# An antibody interface on ribosomal protein eS24

An aspartate sits in a loop just past a helix of eS24, offering a negative charge between hydrophobic neighbours. This protein, part of the small ribosomal subunit of a Thermoprotei archaeon, is the target for an antibody Fv. All structures and binding effects here are computed predictions, not measurements.

Target sequence: MERPYQVDIKEDRVNKLLGRREVKLIIRHEFRGTPSRRDVKEILSKIFDIPPENIYIRRIETIYGSCISEVHAHLYFDKERGEALEPEYIKERDRRGEEK

Starting antibody: VH: DVQLQESGPSLVKPSQTLSLTCSVTGDSITNLILSWIRKFPGNRLEYMGYVYNPSSKYYNPSLKSRISITRDTSKNQYYLDLNSVTTEDTATYYCANGSADYWGQGTLVTVSA VL: DIVLTQSPATLSVTPGNSVSLSCRASQSVYKWLHWYQQKSHESPRLLIKYATELLSGIPSRFSGSGSGTDFTLSINSVETEDFGMYFCQQRGPQLYTFGGGTKLEIK

Numbering is sequential along each chain. Antibody residues are marked heavy or light, and unmarked residues, such as that aspartate, D49, belong to the target. Each candidate is made from and compared with the parent sequence, the best design so far.

## The light chain around D49 and F77

What do light Y30I, W32F and Y50L do together? Predicted affinity decreases sharply, and the parent sequence stays. In the parent, light Y30 rests on D78, light W32 covers I50, P51 and F77, and light Y50 hydrogen-bonds to D49. The candidate cannot be placed reliably on the target, and with these CDR-L1 and CDR-L2 rings all changed at once, their effects cannot be separated.

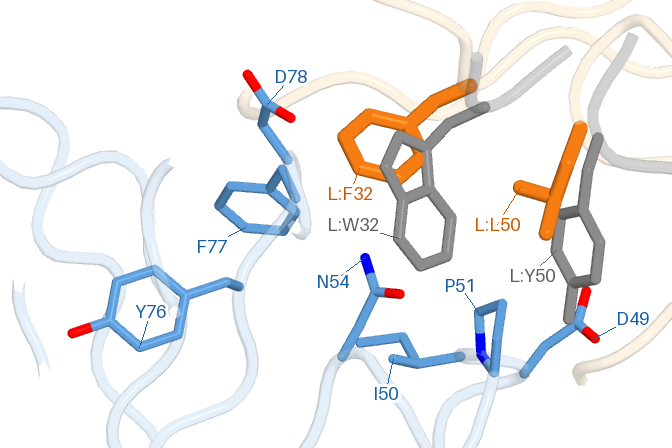
Light W32F and Y50L are overlaid on the parent pose near D49, P51 and F77, with old side chains gray, new ones orange and target residues blue. Throughout, dashed lines are the polar contacts of just the one model drawn; a bond that most other predictions lack is treated as absent in the text.

How does a candidate with heavy Y58W, light R91I and light P93A fare? It is expected to be a much weaker binder and is dropped. Heavy Y58 has no steady contact, but in CDR-L3, light R91 forms a salt bridge with D49 and light P93 lies against V14 and F77. No dependable pose emerges. Taking a positive partner from D49 is one plausible cause.

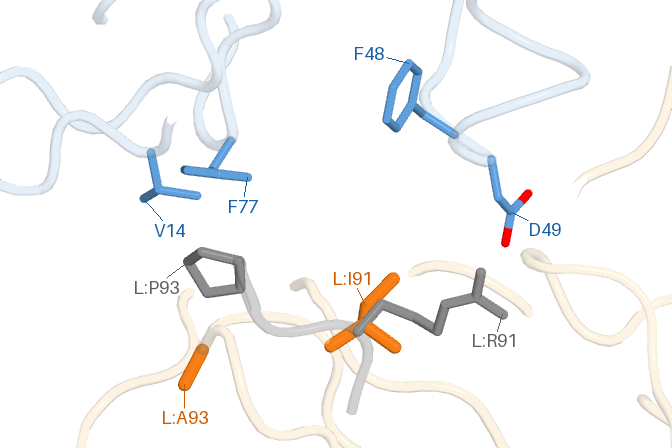
Light R91I and P93A are overlaid on the parent pose beside V14, D49 and F77.

What about light W32F alone? It is predicted to diminish binding greatly and is not kept. The tryptophan spans I50, P51 and F77 and hydrogen-bonds to the F77 backbone. Phenylalanine is smaller and has no donor, though without a reliable pose it is unclear which difference matters.

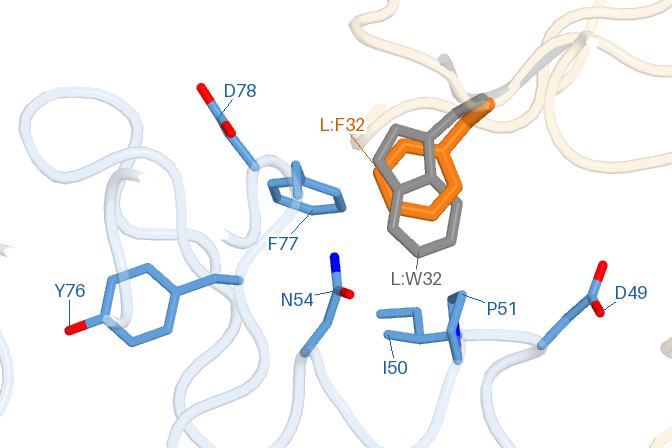
Light W32F is shown with I50, P51 and F77.

## CDR-H2 along the target strand

How does heavy S56K affect binding? Predicted affinity decreases steeply, so serine stays. It fits against I9 and D12 and hydrogen-bonds to D12. Lysine might seem a natural partner for an aspartate, but the candidate finds no convincing pose, perhaps because the site suits a short side chain.

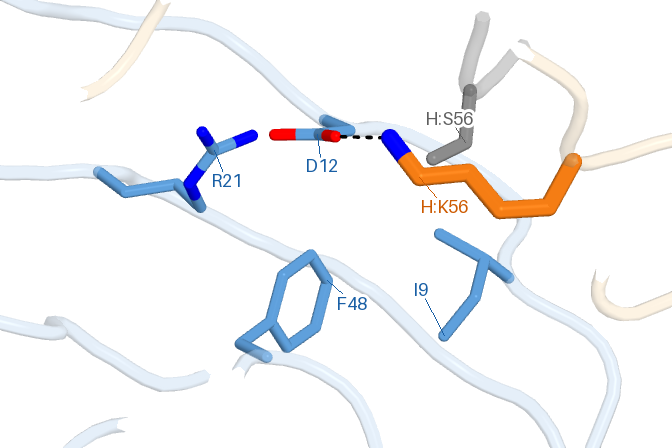
Heavy S56K is shown with I9, D12 and R21.

And heavy S55R, one position earlier? This is predicted to be strongly deleterious and is discarded. The serine hydrogen-bonds to the backbone of K10, whereas the arginine candidate has no trustworthy placement. Its bulky guanidinium group may be hard to accommodate along the strand.

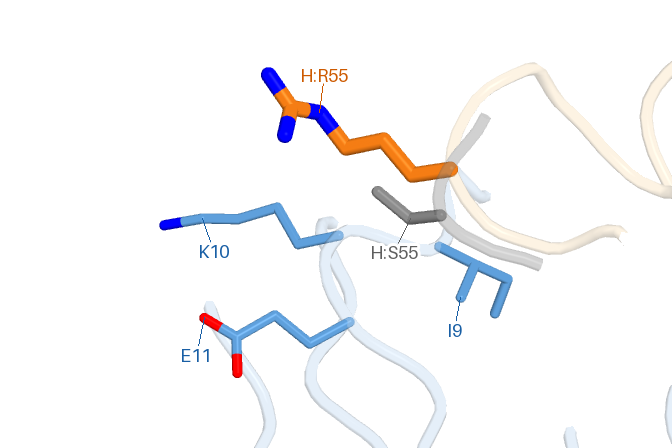
Heavy S55R appears beside I9, K10 and E11.

What follows from heavy Y52N with heavy Y58F? The pair is expected to make a far weaker binder, and the parent stands. Heavy Y52 lies over D8 and I9 and hydrogen-bonds to the V7 backbone, while heavy Y58 has no lasting contact. The lost ring at heavy 52 is therefore the likelier cause, although the new pose is too uncertain to inspect.

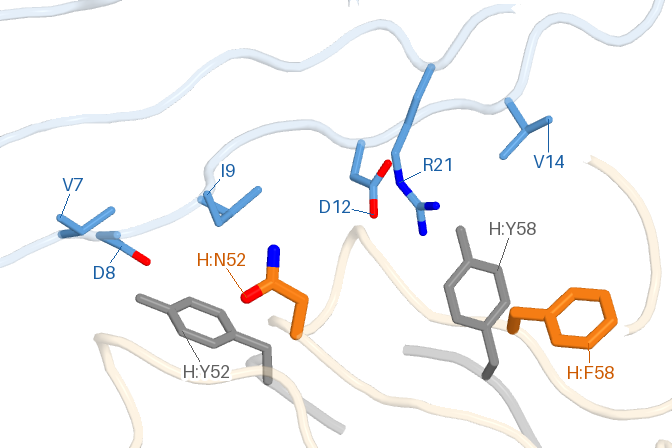
Heavy Y52N and Y58F are shown with V7, D8, I9 and V14.

What happens when heavy Y52F is paired with heavy S55K? Predicted affinity increases, and this becomes the parent sequence. Heavy F52 gives up the hydroxyl's bond to V7 and settles against V7, I9 and I47, a nonpolar group well suited to a phenyl ring. Heavy K55 leans on K10 in place of the serine's backbone bond, and heavy N31 gains packing and a backbone hydrogen bond at V7. Neither substitution can take sole credit, but positive charge at heavy 55 is evidently tolerable in this setting.

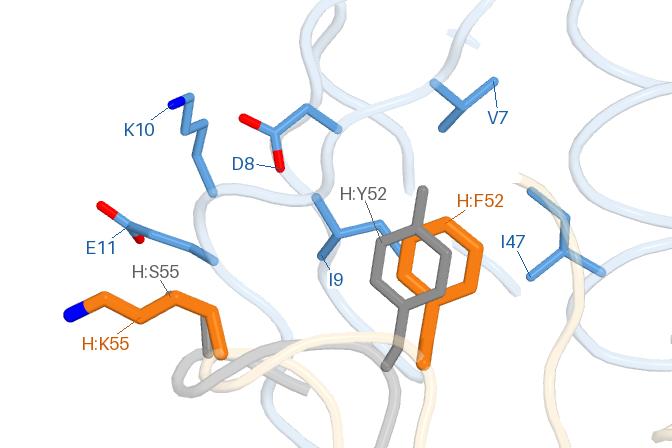
Heavy Y52F and S55K appear with V7, I9, K10 and I47.

## CDR-H1 and CDR-L1

Where do heavy N31A, heavy Y50K and light Y30D lead? They are predicted to diminish binding severely and are left behind. In the parent, heavy N31 hydrogen-bonds to the backbones of Y5 and V7, heavy Y50 bonds to R21, and light Y30 touches D78. The candidate has no settled pose. Alanine cannot make those side-chain bonds, and the other substitutions could put like charges beside R21 and D78.

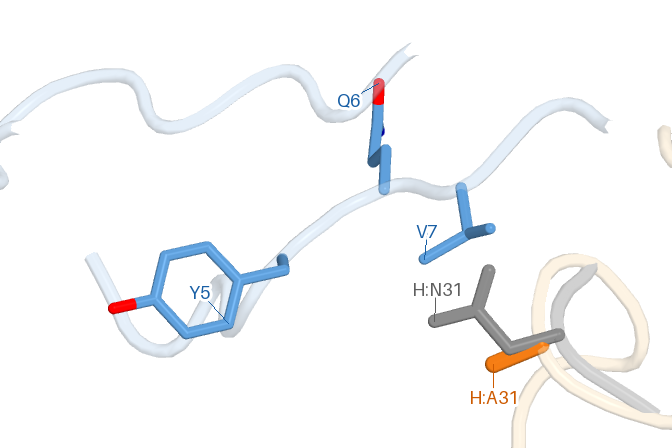
Heavy N31A is shown with Y5, Q6 and V7.

Does heavy T30D make a difference? Predicted affinity decreases, so threonine remains. It only grazes V7, and the aspartate makes no steady contact. Next door, however, heavy N31 loses its hold on Y5 and V7, which seems to outweigh a new contact between light Y30 and F77. A residue with little contact of its own may still position a neighbour.

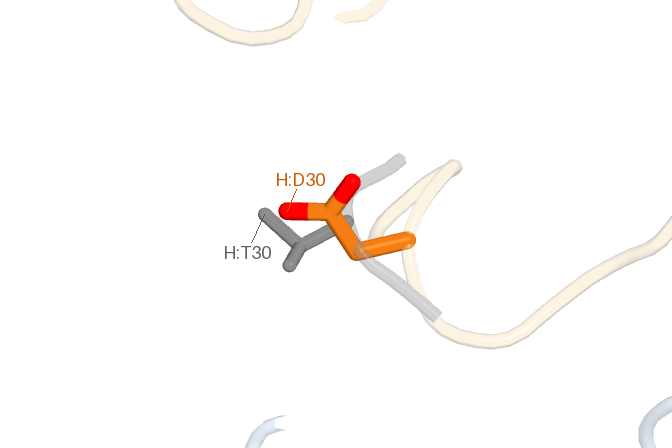
Heavy T30D is shown with no target residue near enough to draw.

What does light W32M bring? It is predicted to boost binding and joins the parent sequence. Methionine keeps the packing against I50, P51 and F77 without tryptophan's backbone hydrogen bond, so that bond is dispensable. A flexible chain may follow this surface better than phenylalanine's rigid ring. Elsewhere, light Y30 gains packing with F77 and light R91 with D49, while heavy F52 leaves I47, light P93 leaves V14, and light K49 loses its salt bridge to D49.

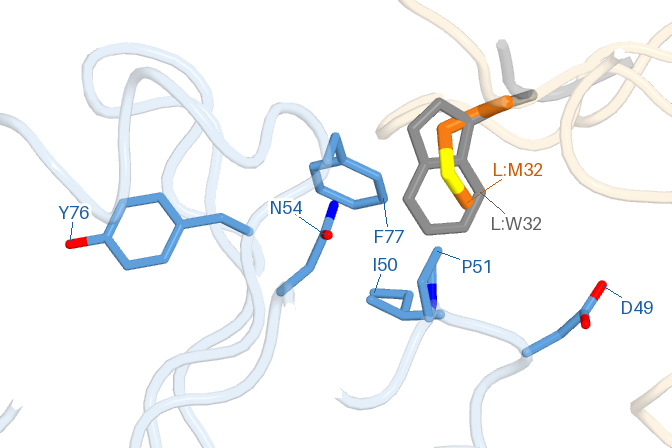
Light W32M appears among I50, P51 and F77.

## The hydrophobic patch at I47 and F48

How do heavy I33A, Y50W and S99N work as a set? The candidate is expected to be a stronger binder, and all three carry forward. Heavy A33 keeps contact with I47 but gives up F48. Heavy W50 now meets F48, replacing the tyrosine's hydrogen bonds to D12 and R21. In CDR-H3, heavy N99 rests against K46 and D49, which serine only brushed, and heavy F52 regains I47. The smaller alanine may make room for tryptophan, though none of these substitutions is tested alone.

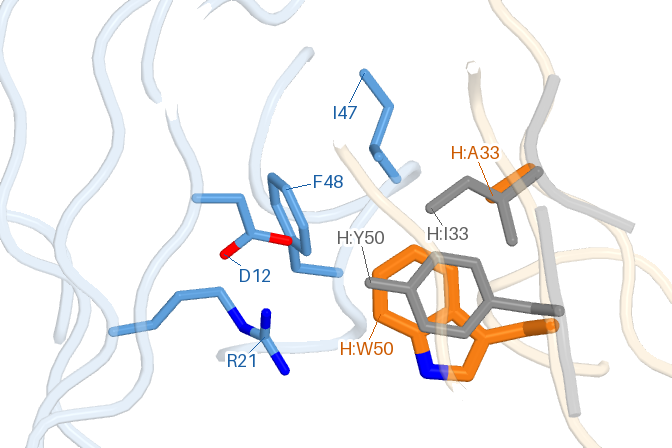
Heavy Y50W and I33A are shown with D12, R21, I47 and F48.

What is the effect of heavy F52N with light G92S? Predicted affinity decreases greatly, and neither is kept. Asparagine scarcely reaches I9 and I47, where phenylalanine covered both along with V7. Light S92 loses the glycine's faint touch on F77. Packing of heavy N31 on V7 and light M32 on F77 also goes, although light P93 recovers V14. A small polar group probably serves this greasy patch poorly.

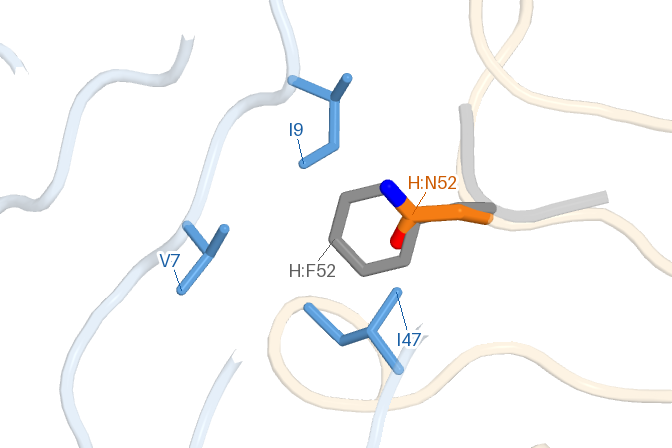
Heavy F52N is shown beside V7, I9 and I47.

How about heavy F52I with heavy N99D? The combination is predicted to be highly deleterious and is set aside. With no reliable pose, the reasons are conjecture: branched isoleucine may not span V7, I9 and I47 as the ring does, and aspartate brings negative charge to a position that touches D49 as well as K46.

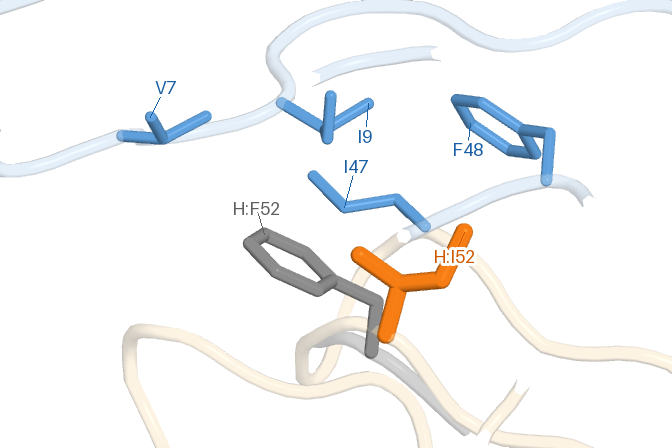
Heavy F52I is overlaid on the parent pose near V7, I9, I47 and F48.

What does heavy F52L do by itself? It is expected to give a weaker binder, so phenylalanine stays. Leucine still meets I9 and I47 but misses V7, and heavy A33 loses I47. This single substitution suggests that the ring's reach and shape matter beyond its hydrophobicity.

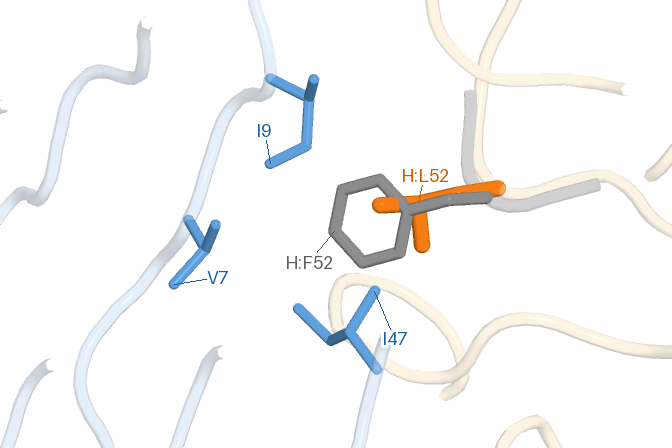
Heavy F52L appears with V7, I9 and I47.

## Polar groups around the patch

Does light Y30F shift the prediction? It is predicted to be neutral, and the parent is retained. Either ring lies against F77 and D78, so the hydroxyl appears to add little.

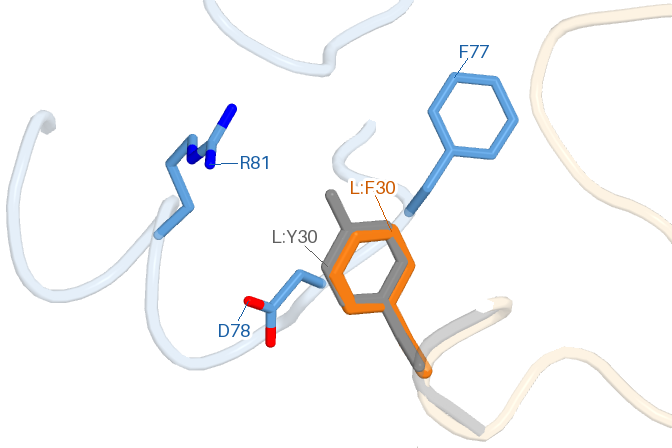
Light Y30F is shown with F77, D78 and R81.

What comes of heavy N31R? Predicted affinity is about the same, and asparagine stays. Arginine keeps the hydrogen bond to the Y5 backbone, loses the bond and packing at V7, and reaches P4. The gain and losses may roughly cancel.

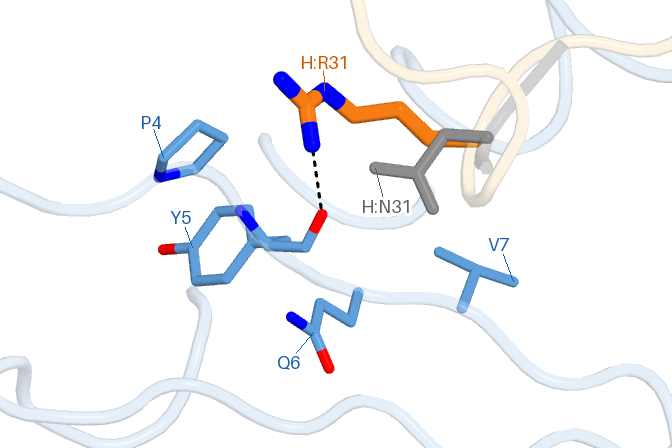
Heavy N31R appears alongside P4, Y5 and V7.

How do heavy W50F and S56T fare together? They are predicted to diminish binding substantially and are not adopted. The smaller ring loses F48, while threonine loses D12 and only skims I9. Heavy N53 also loses its hydrogen bonds to D8 and the I9 backbone, and heavy K55 parts from K10. Two conservative substitutions thus seem to loosen much of CDR-H2.

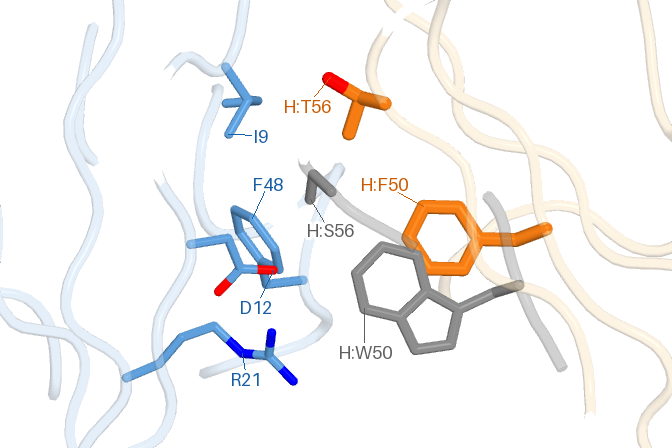
Heavy S56T and W50F are shown with I9, D12, R21 and F48.

What results from heavy A33T, heavy G98V and light Y50F? The set is predicted to be neutral, leaving the parent in place. Heavy T33 trades packing on I47 for a bond to its backbone, and heavy V98, like glycine, stays at the fringe of K46, I47 and D49. Light F50 keeps the packing on D49, I50 and P51 but loses the hydrogen bonds to D49 and the I50 backbone. New bonds from heavy N99 to D49 and the K46 backbone may compensate.

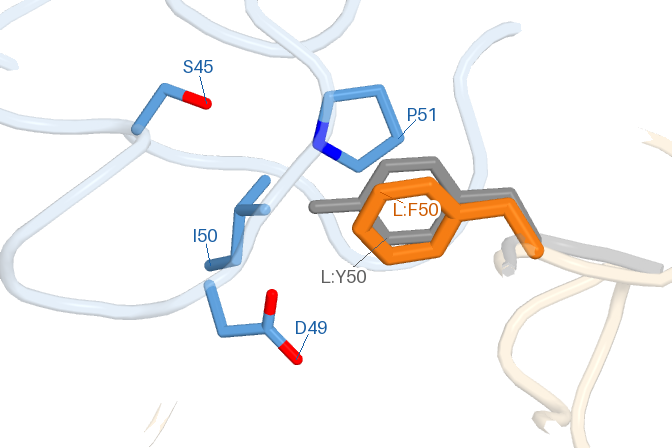
Light Y50F is shown with S45, D49, I50 and P51.

## The whole interface

The best design carries heavy I33A, Y50W, Y52F, S55K and S99N with light W32M, and is expected to be a much stronger binder than the starting antibody.

Final sequence: VH: DVQLQESGPSLVKPSQTLSLTCSVTGDSITNLALSWIRKFPGNRLEYMGWVFNPKSKYYNPSLKSRISITRDTSKNQYYLDLNSVTTEDTATYYCANGNADYWGQGTLVTVSA VL: DIVLTQSPATLSVTPGNSVSLSCRASQSVYKMLHWYQQKSHESPRLLIKYATELLSGIPSRFSGSGSGTDFTLSINSVETEDFGMYFCQQRGPQLYTFGGGTKLEIK

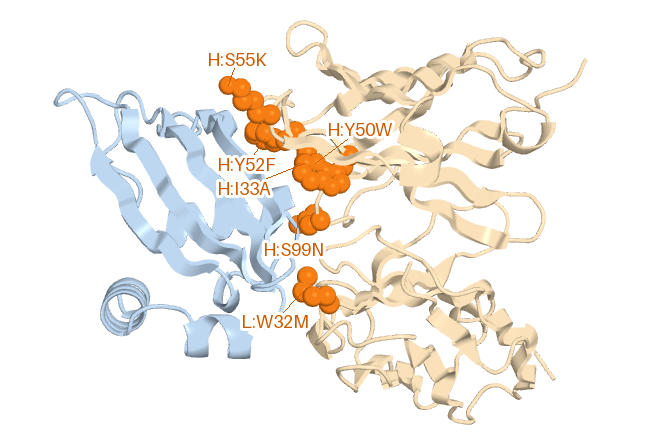
The final complex has the target in pale blue, the antibody in pale orange and side chains that differ from the start as orange spheres.

The predictions favor nonpolar cover on two surfaces. One takes a phenyl ring at heavy 52 across V7, I9 and I47, along with tryptophan at heavy 50 on F48 and a small residue at heavy 33. The other, formed by I50, P51 and F77, prefers methionine at light 32, with tyrosine or phenylalanine nearby at light 30.

Around these surfaces, the favored designs meet D49 with positive light R91 and hydrogen bonds from light H34 and Y50, although that tyrosine's hydroxyl can go in at least one combination. Short polar side chains at heavy 31, 53 and 56 follow the target from Y5 to D12, with arginine also tolerated at heavy 31.

The predictions argue against phenylalanine at light 32, aspartate at heavy 30, arginine at heavy 55, lysine at heavy 56 and loss of the ring at heavy 52. Removing light R91, shrinking heavy W50 and placing an acid at heavy 99 also look risky, though that evidence comes only from combined substitutions.